The target was an ASCH domain-containing protein from an unclassified Actinoplanes, and the sequence used may cover just one domain of it. Its binding site consisted mostly of loops, where aromatic and aliphatic side chains lay alongside several positively charged ones.

Target sequence: MSTLRAITLRAPWSEAVAVGAKLVENRAVNIKWRGEIAIHAGMQADPAADSDSRIIGLLGENASHAATRGAIVAVARLVGCHQARQPDDPSLTCCGRWGMRLYRGKPAWHLVLADVRRLPKPVPCRGYLHIGWWAKDAVEAEVRAQLDSSLSAA

The starting design was an 84-residue minibinder: MDTEEEKEEKRDFAIPMALELDDEYEYLRRRLRRLVRKFREAEPSSREELRRLIREFRALGADFRYLIFFLGNHVDFAEEELLG

Folding the sequences together gives this model.
């Protein structure tokens, strides 16, 4: 296994991250590690997302059908992880429109992403349920080659 | 053939994934039981309630399909990396 961690999201949520708009992922667990994280689009779409006003405004109607599946589409940096604030506190930030208060009936953990870099071409691979699953060596090599090429072109 | 260290690393990767599949199944199973109870208790004449329940069944079906795909990926990993 490589040193590249990944997280799998259903389409079109993966695309919302890849375009740099969705910078908070909501999960049930605290994540203690930080750093580089690949954004993997799973093989299944989330049909509820096609009626979500945020997705419609960002990606249009039918976004789940159009989005890439079964591939790494971007690389970001996991910069924070905290539970959603229940009371409002002006000195604390609770992640805007992409942050949920509850995930599966409990206070959501907000995984905060930054520095999203979209890959020029999706890198096909299997995804896994585990947050921070490790990419295979060949997948990491292709992702890093694309990031190097993207930086040169920029 | 993998070294013993490489085999242990792959098992350490695979075991948590299998446990998370089990946890996800339990969550979906509980959702199904609750949804079936709601369906049994629904007013027969309420078309709006019935439409809402049908949408909930459809969404749950999609979530089960997603779990099945992850299970298939676990099987493929085990065949390729743990048996190979």
């Amino acid at each position: 296994m490589s040193t590249l961690r990944a997280i799998t999201l259903r389409a079109p949520w993966s695309e919302a991250v890849a375009v740099g708009a969705k910078l908070v992922e909501n999960r049930a667990v605290n994540i203690k590690w930080r750093g580089e994280i690949a954004i993997h689009a799973g093989m299944q779409a989330d049909p509820a997302a096609d009626s979500d006003s945020r997705i419609i405004g960002l990606l249009g109607e039918n976004a789940s059908h159009a989005a890439t599946r079964g591939a790494i589409v971007a690389v970001a940096r996991l910069v924070g992880c905290h539970q959603a604030r229940q009371p409002d506190d002006p000195s604390l930030t609770c992640c805007g429109r992409w942050g949920m208060r509850l995930y599966r009936g409990k206070p959501a953990w907000h995984l905060v992403l930054a520095d999203v870099r979209r890959l020029p071409k999706p890198v096909p691979c299997r995804g896994y349920l585990h947050i921070g699953w490790w990419a295979k060596d060949a997948v990491e090599a292709e992702v890093r080659a694309q990031l190097d090429s993207s930086l040169s072109a920029a | 053939m993998d070294t013993e260290e490489e085999k242990e690393e792959k098992r350490d990767f695979a075991i948590p994934m299998a446990l998370e599949l089990d946890d996800e199944y339990e969550y979906l199973r509980r959702r199904l039981r609750r949804l079936v109870r709601k369906f049994r208790e629904a007013e027969p004449s309420s078309r709006e309630e019935l439409r809402r329940l049908i949408r909930e069944f459809r969404a749950l079906g999609a979530d089960f399909r997603y779990l099945i795909f992850f299970l298939g990926n676990h099987v493929d990993f085990a065949e390729e990396e743990l048996l190979g």

Every structure and every effect on binding described here was computed, with nothing measured at the bench. At each step, a script made one or more changes to the working design, meaning the best binder found up to that point.

Two binder helices faced the target at the outset. On helix 1, F13, M17 and E20 lay along the target stretch from Y128 to W134, while E24 and Y27 met target R104. On helix 2, D63 and Y66 met target R10, and F70, N73 and F77 gathered around target Y128. The binder's acidic D76, E80 and E81 formed salt bridges with a basic patch made by target R126 and K136.

Step 1 tried E24Q+R65N, one change on each helix, and the variant scored far below the starting design. Binder E24 had formed a salt bridge with target R104 and rested against target L129, whereas binder R65 had only grazed target Q44. The variant could not be placed reliably on the target. Glutamine has much the same shape as glutamate but no charge, so losing the salt bridge was a plausible cause, although the pair of changes could not be separated.

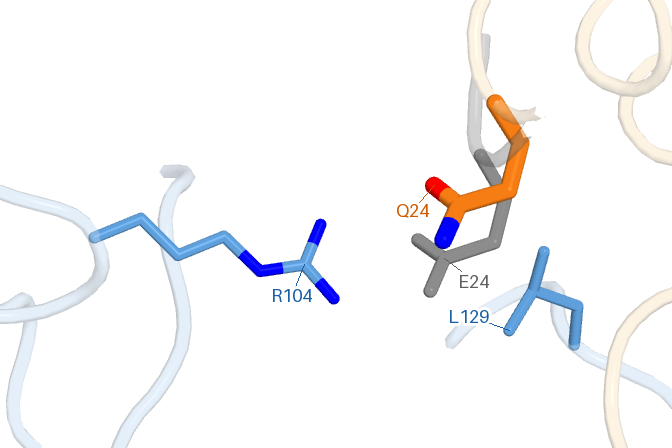
E24Q laid onto the earlier pose near target R104 and L129, with the old side chain in gray, the new one in orange and target residues in blue. In every panel, a dashed line is a polar contact in that particular model; the text follows the consensus of the predictions, so the two can differ.

With E41D+F70Q+F77W in step 2, predicted affinity decreased. On helix 2, F70 had fitted against target T8, G127, Y128 and L129. Glutamine retained L129 and hydrogen-bonded to the backbone of G127, but gave up the rest. Binder W77 kept target Y128 and lost target M1, while position 41 on helix 1 had no lasting contact in either form. Binder Y66 also let go of target R10, and binder E80 of target R126. A hydrogen bond may have been poor compensation for a well-seated aromatic ring, but the other changes could have contributed.

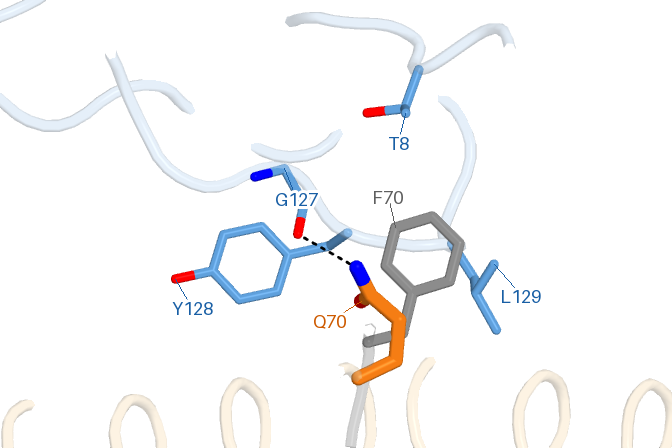
F70Q with target T8, G127, Y128 and L129.

Step 3, E20A+Y66E, came out ahead in the prediction and became the working design. Binder Y66 had leaned on target R10 and Q44, and glutamate kept Q44 while forming a salt bridge with R10. On helix 1, alanine surrendered the hydrogen bonds from E20 to target H130 and instead nestled against target L129 and H130. Binder M17 now reached that histidine as well. The gain could have come from the new charge pair, a closer fit around a small side chain, or both.

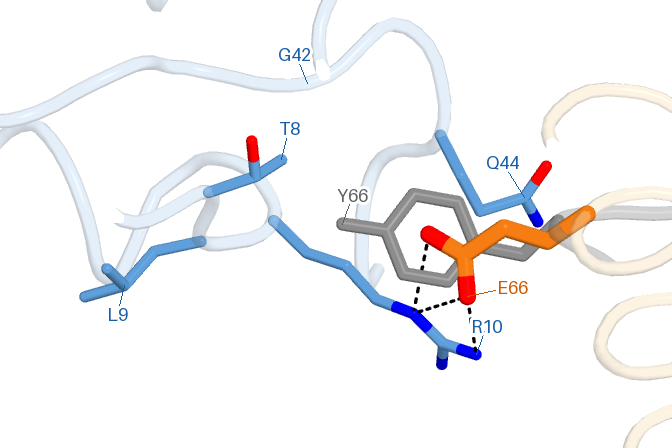
Y66E among target T8, L9, R10, G42 and Q44.

E24D+Y27V+F77Q followed in step 4 and ranked far lower than the new working design. Binder E24 and Y27 had both engaged target R104, and binder F77 had touched target M1. No dependable binding arrangement emerged for the variant. Aspartate preserves the negative charge on a shorter arm, and valine is much smaller than tyrosine, so helix 1 may have lost its reach to the arginine. Removing the ring at binder position 77 was another possible cost.

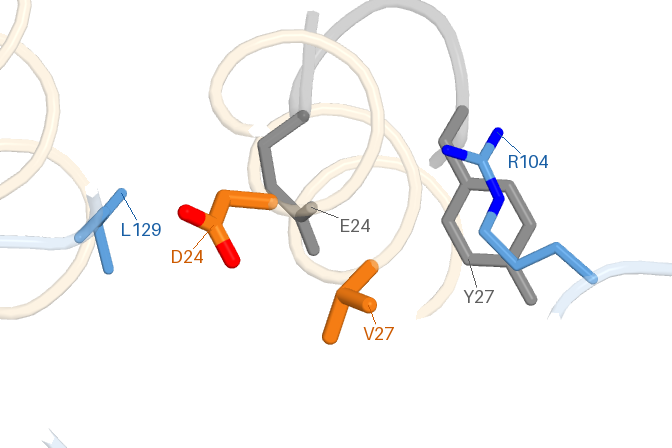
E24D+Y27V beside target R104 and L129.

Step 5 made E24Q alone, and predicted affinity decreased sharply. The binder settled into a different pose, with Q24 away from target R104 and L129. It lay instead against target Y128, H130, W133 and W134, hydrogen-bonding to the backbone of W134. These new contacts belonged to a rearranged and much poorer complex. With no other change involved, the result suggested that the charge on binder E24 helped to hold the original orientation.

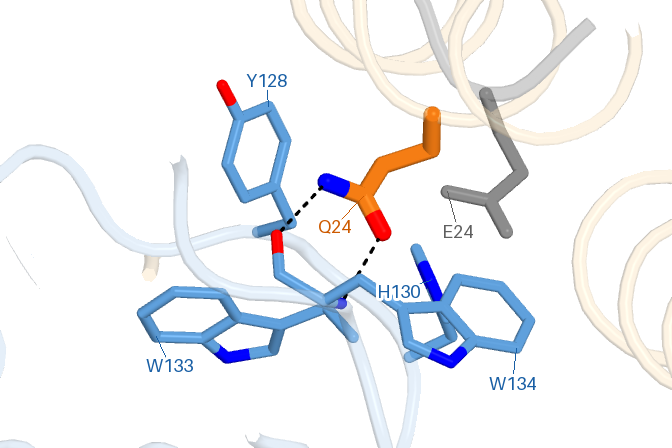
E24Q with target Y128, H130, W133 and W134, the old binder laid onto the new pose.

In step 6, M17E scored above the working design and was carried forward. Methionine at this helix 1 position had simply rested on target Y128 and H130. Glutamate lay along target Y128 and L129 and made hydrogen bonds to the backbone of L129 and H130, as well as to the H130 side chain. Binder P16 also came into contact with that histidine. A carboxylate is a good acceptor for exposed backbone NH groups, so it probably satisfied a polar part of the loop that methionine could only cover.

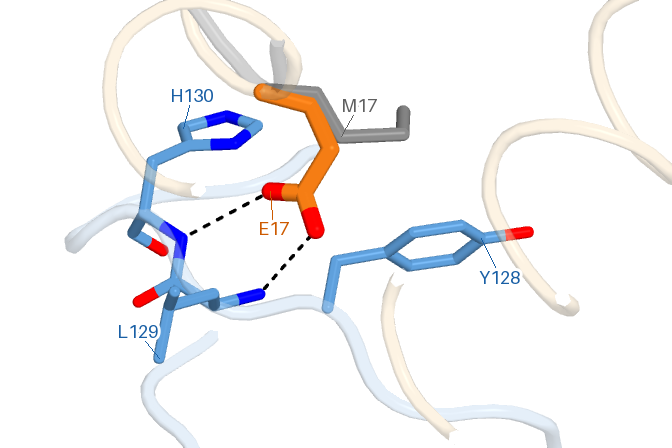
M17E next to target Y128, L129 and H130.

A62Y, on helix 2, came out far behind in the prediction at step 7. Binder A62 had used its backbone to hydrogen-bond with target Q44, and with tyrosine there the model found no convincing placement. A backbone contact implies a close approach, which may have left too little room for a large ring.

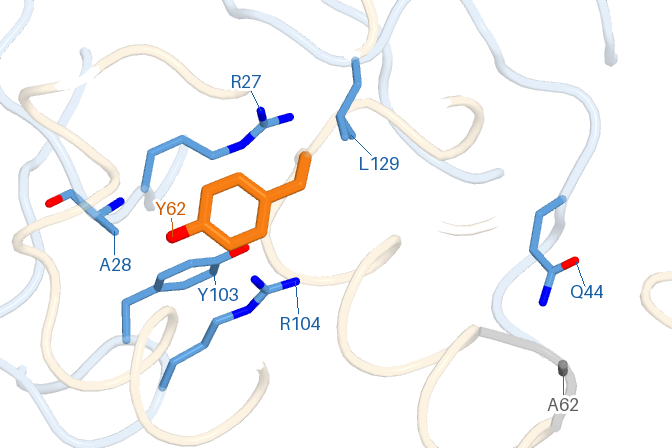
A62Y laid onto the earlier pose, with target R27, A28, Q44, Y103, R104 and L129.

Step 8 introduced E24R, which ranked far lower. The change put a positive side chain where the binder had paired with target R104, and the position of the binder became uncertain. Repulsion between arginines was possible, but neutral glutamine had also fared badly, so the missing glutamate was the simpler explanation.

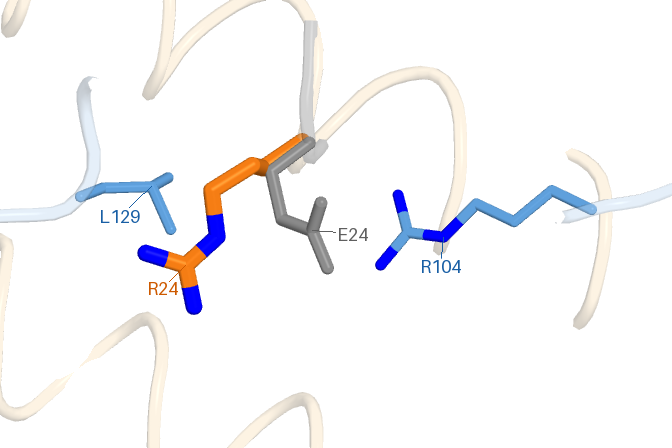
E24R laid onto the earlier pose beside target R104 and L129.

R65E in step 9 scored about level with the working design, which stayed as it was. Binder R65 had no persistent partner on the target, and glutamate merely brushed target Q44. This charge reversal on helix 2 probably mattered little because the side chain sat at the fringe of the interface.

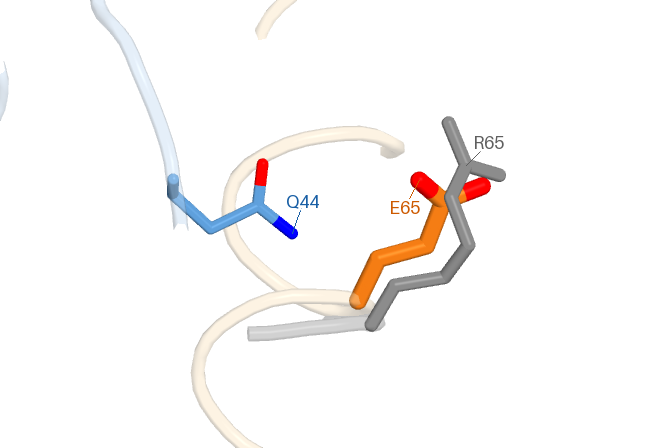
R65E near target Q44.

Step 10 combined P16A+E66N+E81A, and predicted affinity increased, so all three changes were kept. Binder A16 touched target H130 as proline had. Binder N66 stayed against target R10 and Q44 without the salt bridge, and binder A81 gave up the bridge to target K136. Elsewhere, binder F77 regained target Y128, while binder A62 lost its hydrogen bond to target Q44 and binder E80 its bridge to target R126.

The contacts did not readily explain an improvement, since so many polar interactions disappeared. Alanine suits a helix better than proline and may have steadied helix 1, but this step did not isolate that effect.

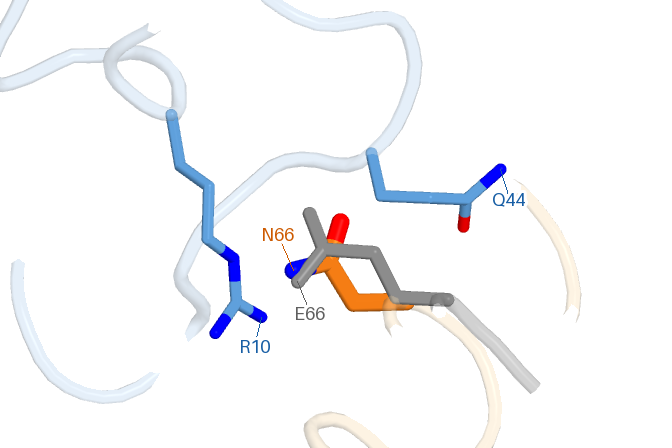
E66N with target R10 and Q44.

The A16P+F69L variant of step 11 scored far below this updated design. The restored proline still touched target H130. On helix 2, F69 had rested on target M43, whereas leucine only skimmed M43 and neighboring Q44. Binder F13 and F77 both lost target M1. Looser packing at position 69 and strain from proline in helix 1 were both reasonable suspects.

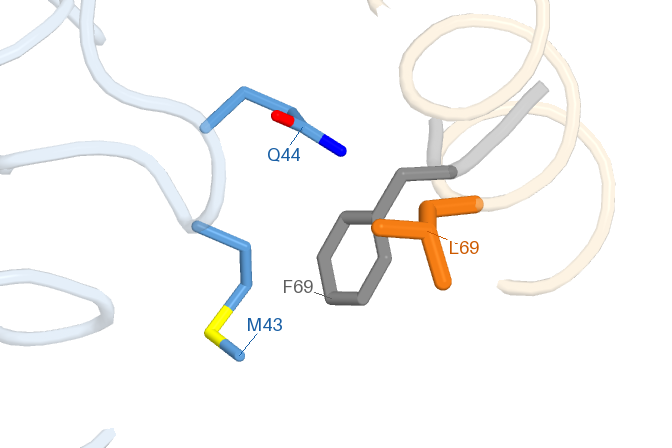
F69L beside target M43 and Q44.

At step 12, L21K brought a large decrease in predicted affinity. Binder L21, on helix 1, had made only a glancing contact with target L129, yet the lysine variant had no reliable pose. So light a contact hardly accounted for the drop. Lysine may have been costly beside the target's nonpolar leucine, or it may have disturbed the packing of the binder itself.

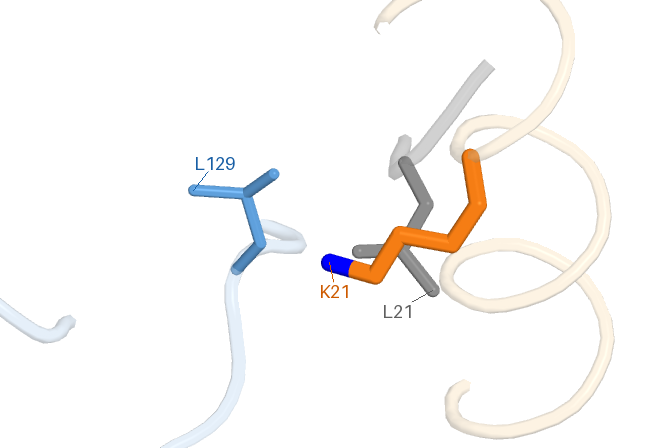
L21K laid onto the earlier pose near target L129.

Step 13, E24M, came out far behind in the prediction. Methionine could in principle have covered target L129, but it could not replace the salt bridge to target R104, and no well-defined complex was obtained. A long, flexible side chain was apparently insufficient here without the negative charge.

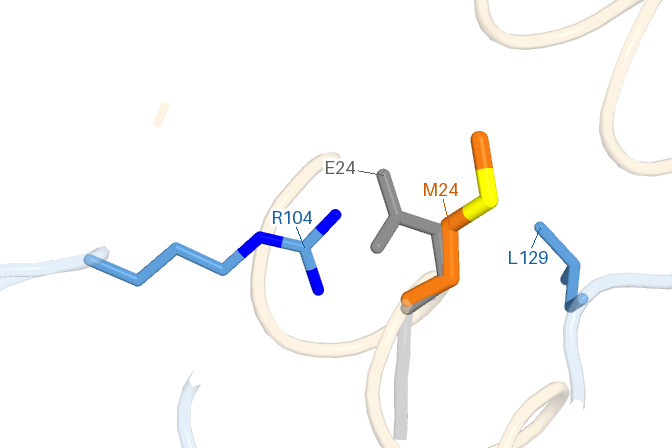
E24M with target R104 and L129.

In step 14, E17M+F77W ranked far lower. Binder M17 kept only target Y128, leaving the hydrogen bonds to target L129 and H130 unmade. Binder W77 touched target M1 and Y128 just as phenylalanine had. Binder F13, N66 and D76 also lost packing against target Y128, R10 and R126, respectively. The contacts pointed toward position 17, though they did not clear the tryptophan.

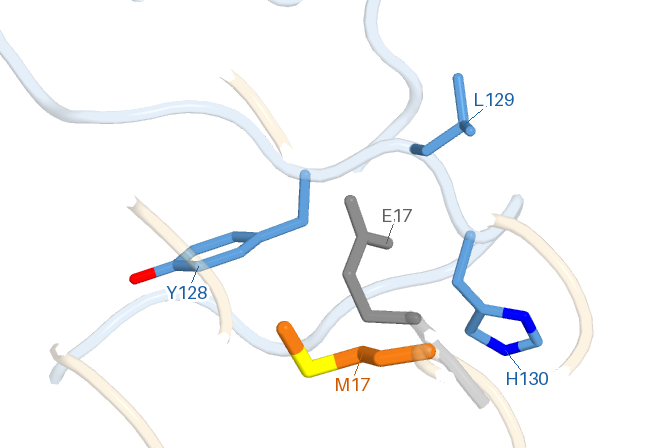
E17M alongside target Y128, L129 and H130.

E9G+A62G+F69S was step 15, and it scored far below the working design. Binder A62 and F69 had sat against target P47 and M43, respectively, with binder E9 just reaching target M1. The variant bound in another orientation in the model, with S69 touching and hydrogen-bonding to target H130. Binder G9 grazed target K106, and binder G62 grazed target Y128 and K136. Glycines tend to loosen helices and serine offers little nonpolar surface, so any of these changes might have undermined the earlier pose.

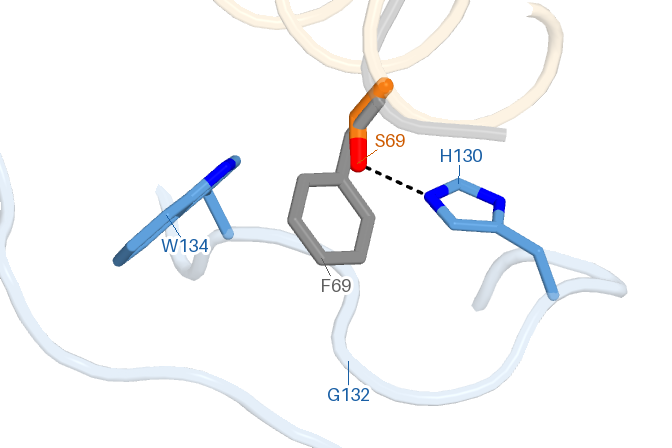
F69S with target H130, G132 and W134, the old binder laid onto the new pose.

Step 16 made A16S+L21F+F77Y, which left predicted affinity essentially unchanged and was not adopted. Binder S16 still touched target H130. Binder F21 pressed more fully on target L129, while binder E24 lost its contact with that leucine. Binder Y77 held target Y128 but not M1. Each replacement stayed broadly small, nonpolar or aromatic like its predecessor, so all may have been tolerated, or gains and losses may have cancelled.

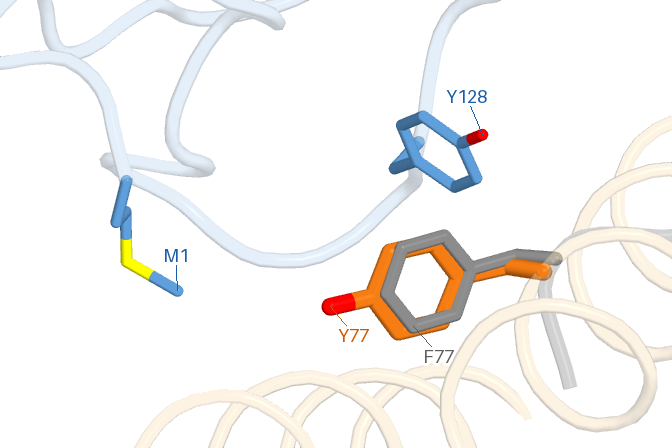
F77Y near target M1 and Y128.

E17M by itself, in step 17, came out far behind in the prediction. Methionine lay against target Y128 and H130 but made none of glutamate's hydrogen bonds. Binder N66 lost target R10 and binder F77 lost target Y128, although the backbone of binder A62 recovered its bond to target Q44. A large drop therefore did not require F77W, strengthening the inference that this target loop favored a hydrogen-bond acceptor at binder position 17.

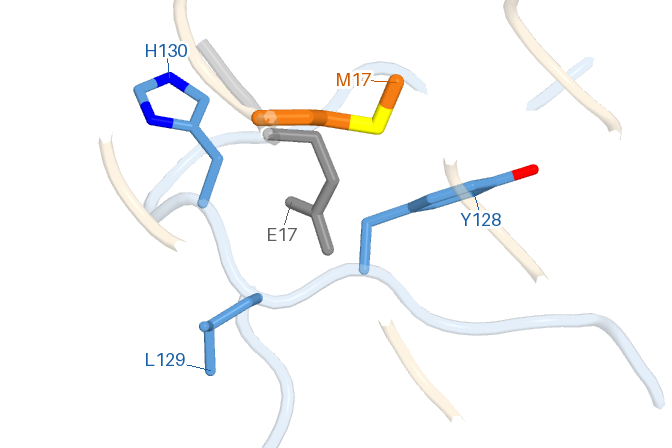
E17M with target Y128, L129 and H130.

Step 18 applied E17D+F70Q+N73H, and the design ranked lower. Binder D17 touched target Y128 and H130 and still hydrogen-bonded to the histidine side chain, but missed the loop backbone, presumably because aspartate is shorter. Binder Q70 retained only target L129. Binder H73 kept asparagine's contacts and added hydrogen bonds to target R126 and Y128.

Elsewhere, binder L21 settled onto target L129, while binder N66, F69 and D76 lost packing on target R10, M43 and R126, respectively. The added bonds apparently did not offset the losses, though the effect of each change remained unknown.

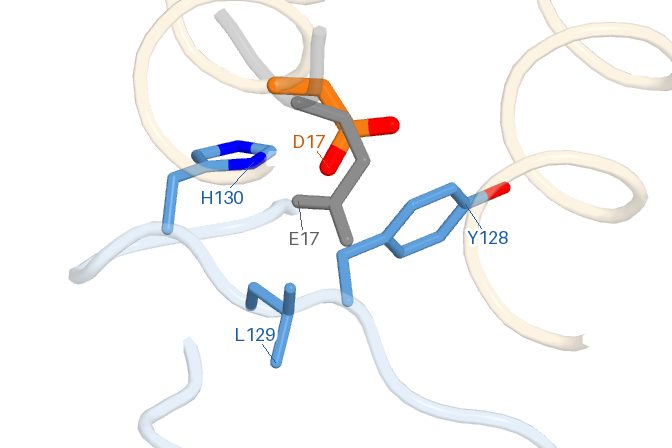
E17D beside target Y128, L129 and H130.

With F13A+F77L+E80D in step 19, predicted affinity decreased. Binder F13 had spanned target M1, Y128, H130, W133 and W134, while alanine scarcely reached H130. Binder L77 kept target Y128 but lost M1, and binder D80 preserved the salt bridge to target K136. Taking a ring out of that aromatic cluster seemed the likeliest cost, although F13A was not tested alone.

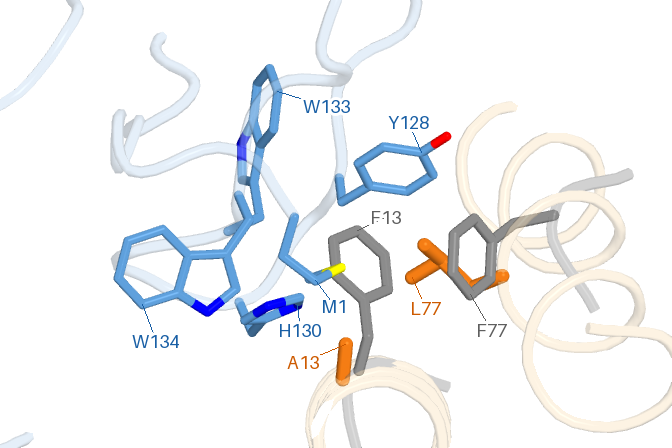
F13A+F77L with target M1, Y128, H130, W133 and W134.

The best design overall was the one from step 10. It carried P16A+M17E+E20A+Y66N+E81A and ranked far higher than the start, with a confidently predicted interface.

Final sequence: MDTEEEKEEKRDFAIAEALALDDEYEYLRRRLRRLVRKFREAEPSSREELRRLIREFRALGADFRNLIFFLGNHVDFAEEALLG

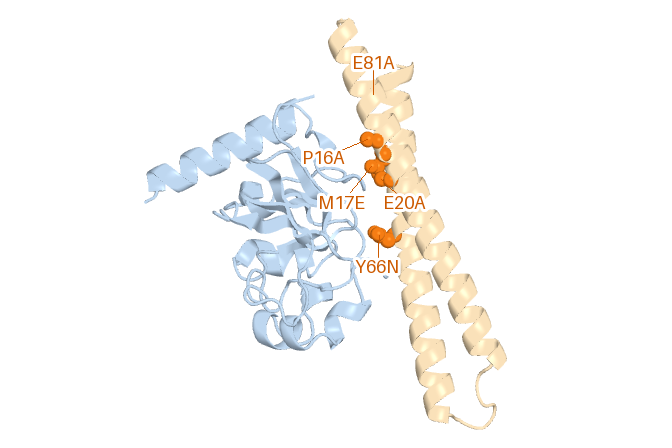
The whole final complex, with the target in pale blue, the binder in pale orange and side chains that differ from the start as orange spheres.

Against this target, the predictions most clearly favored two glutamates on binder helix 1: E17 to hydrogen-bond with the target loop at L129 and H130, and E24 to pair with target R104. Single changes supported both, and variants containing aspartate hinted that reach mattered too. On evidence from combined changes, the predictions also favored aromatic rings at binder F13 against target W133 and W134, at binder F69 against target M43, and at binder F70 between target T8 and the Y128 loop.

Around these, the preferred design had small side chains at binder positions 16 and 20 next to target H130, asparagines at 66 and 73, a ring at 77, and acids at 63, 76 and 80 facing target R10, R126 and K136. Salt bridges from binder positions 66 and 81 appeared dispensable, and position 65 accepted either charge. What the predictions disfavored in the binder was replacing either key glutamate, putting lysine at 21 or a bulky ring at 62, and, less certainly, trading the phenylalanines at 13, 69 and 70 for smaller or more polar side chains.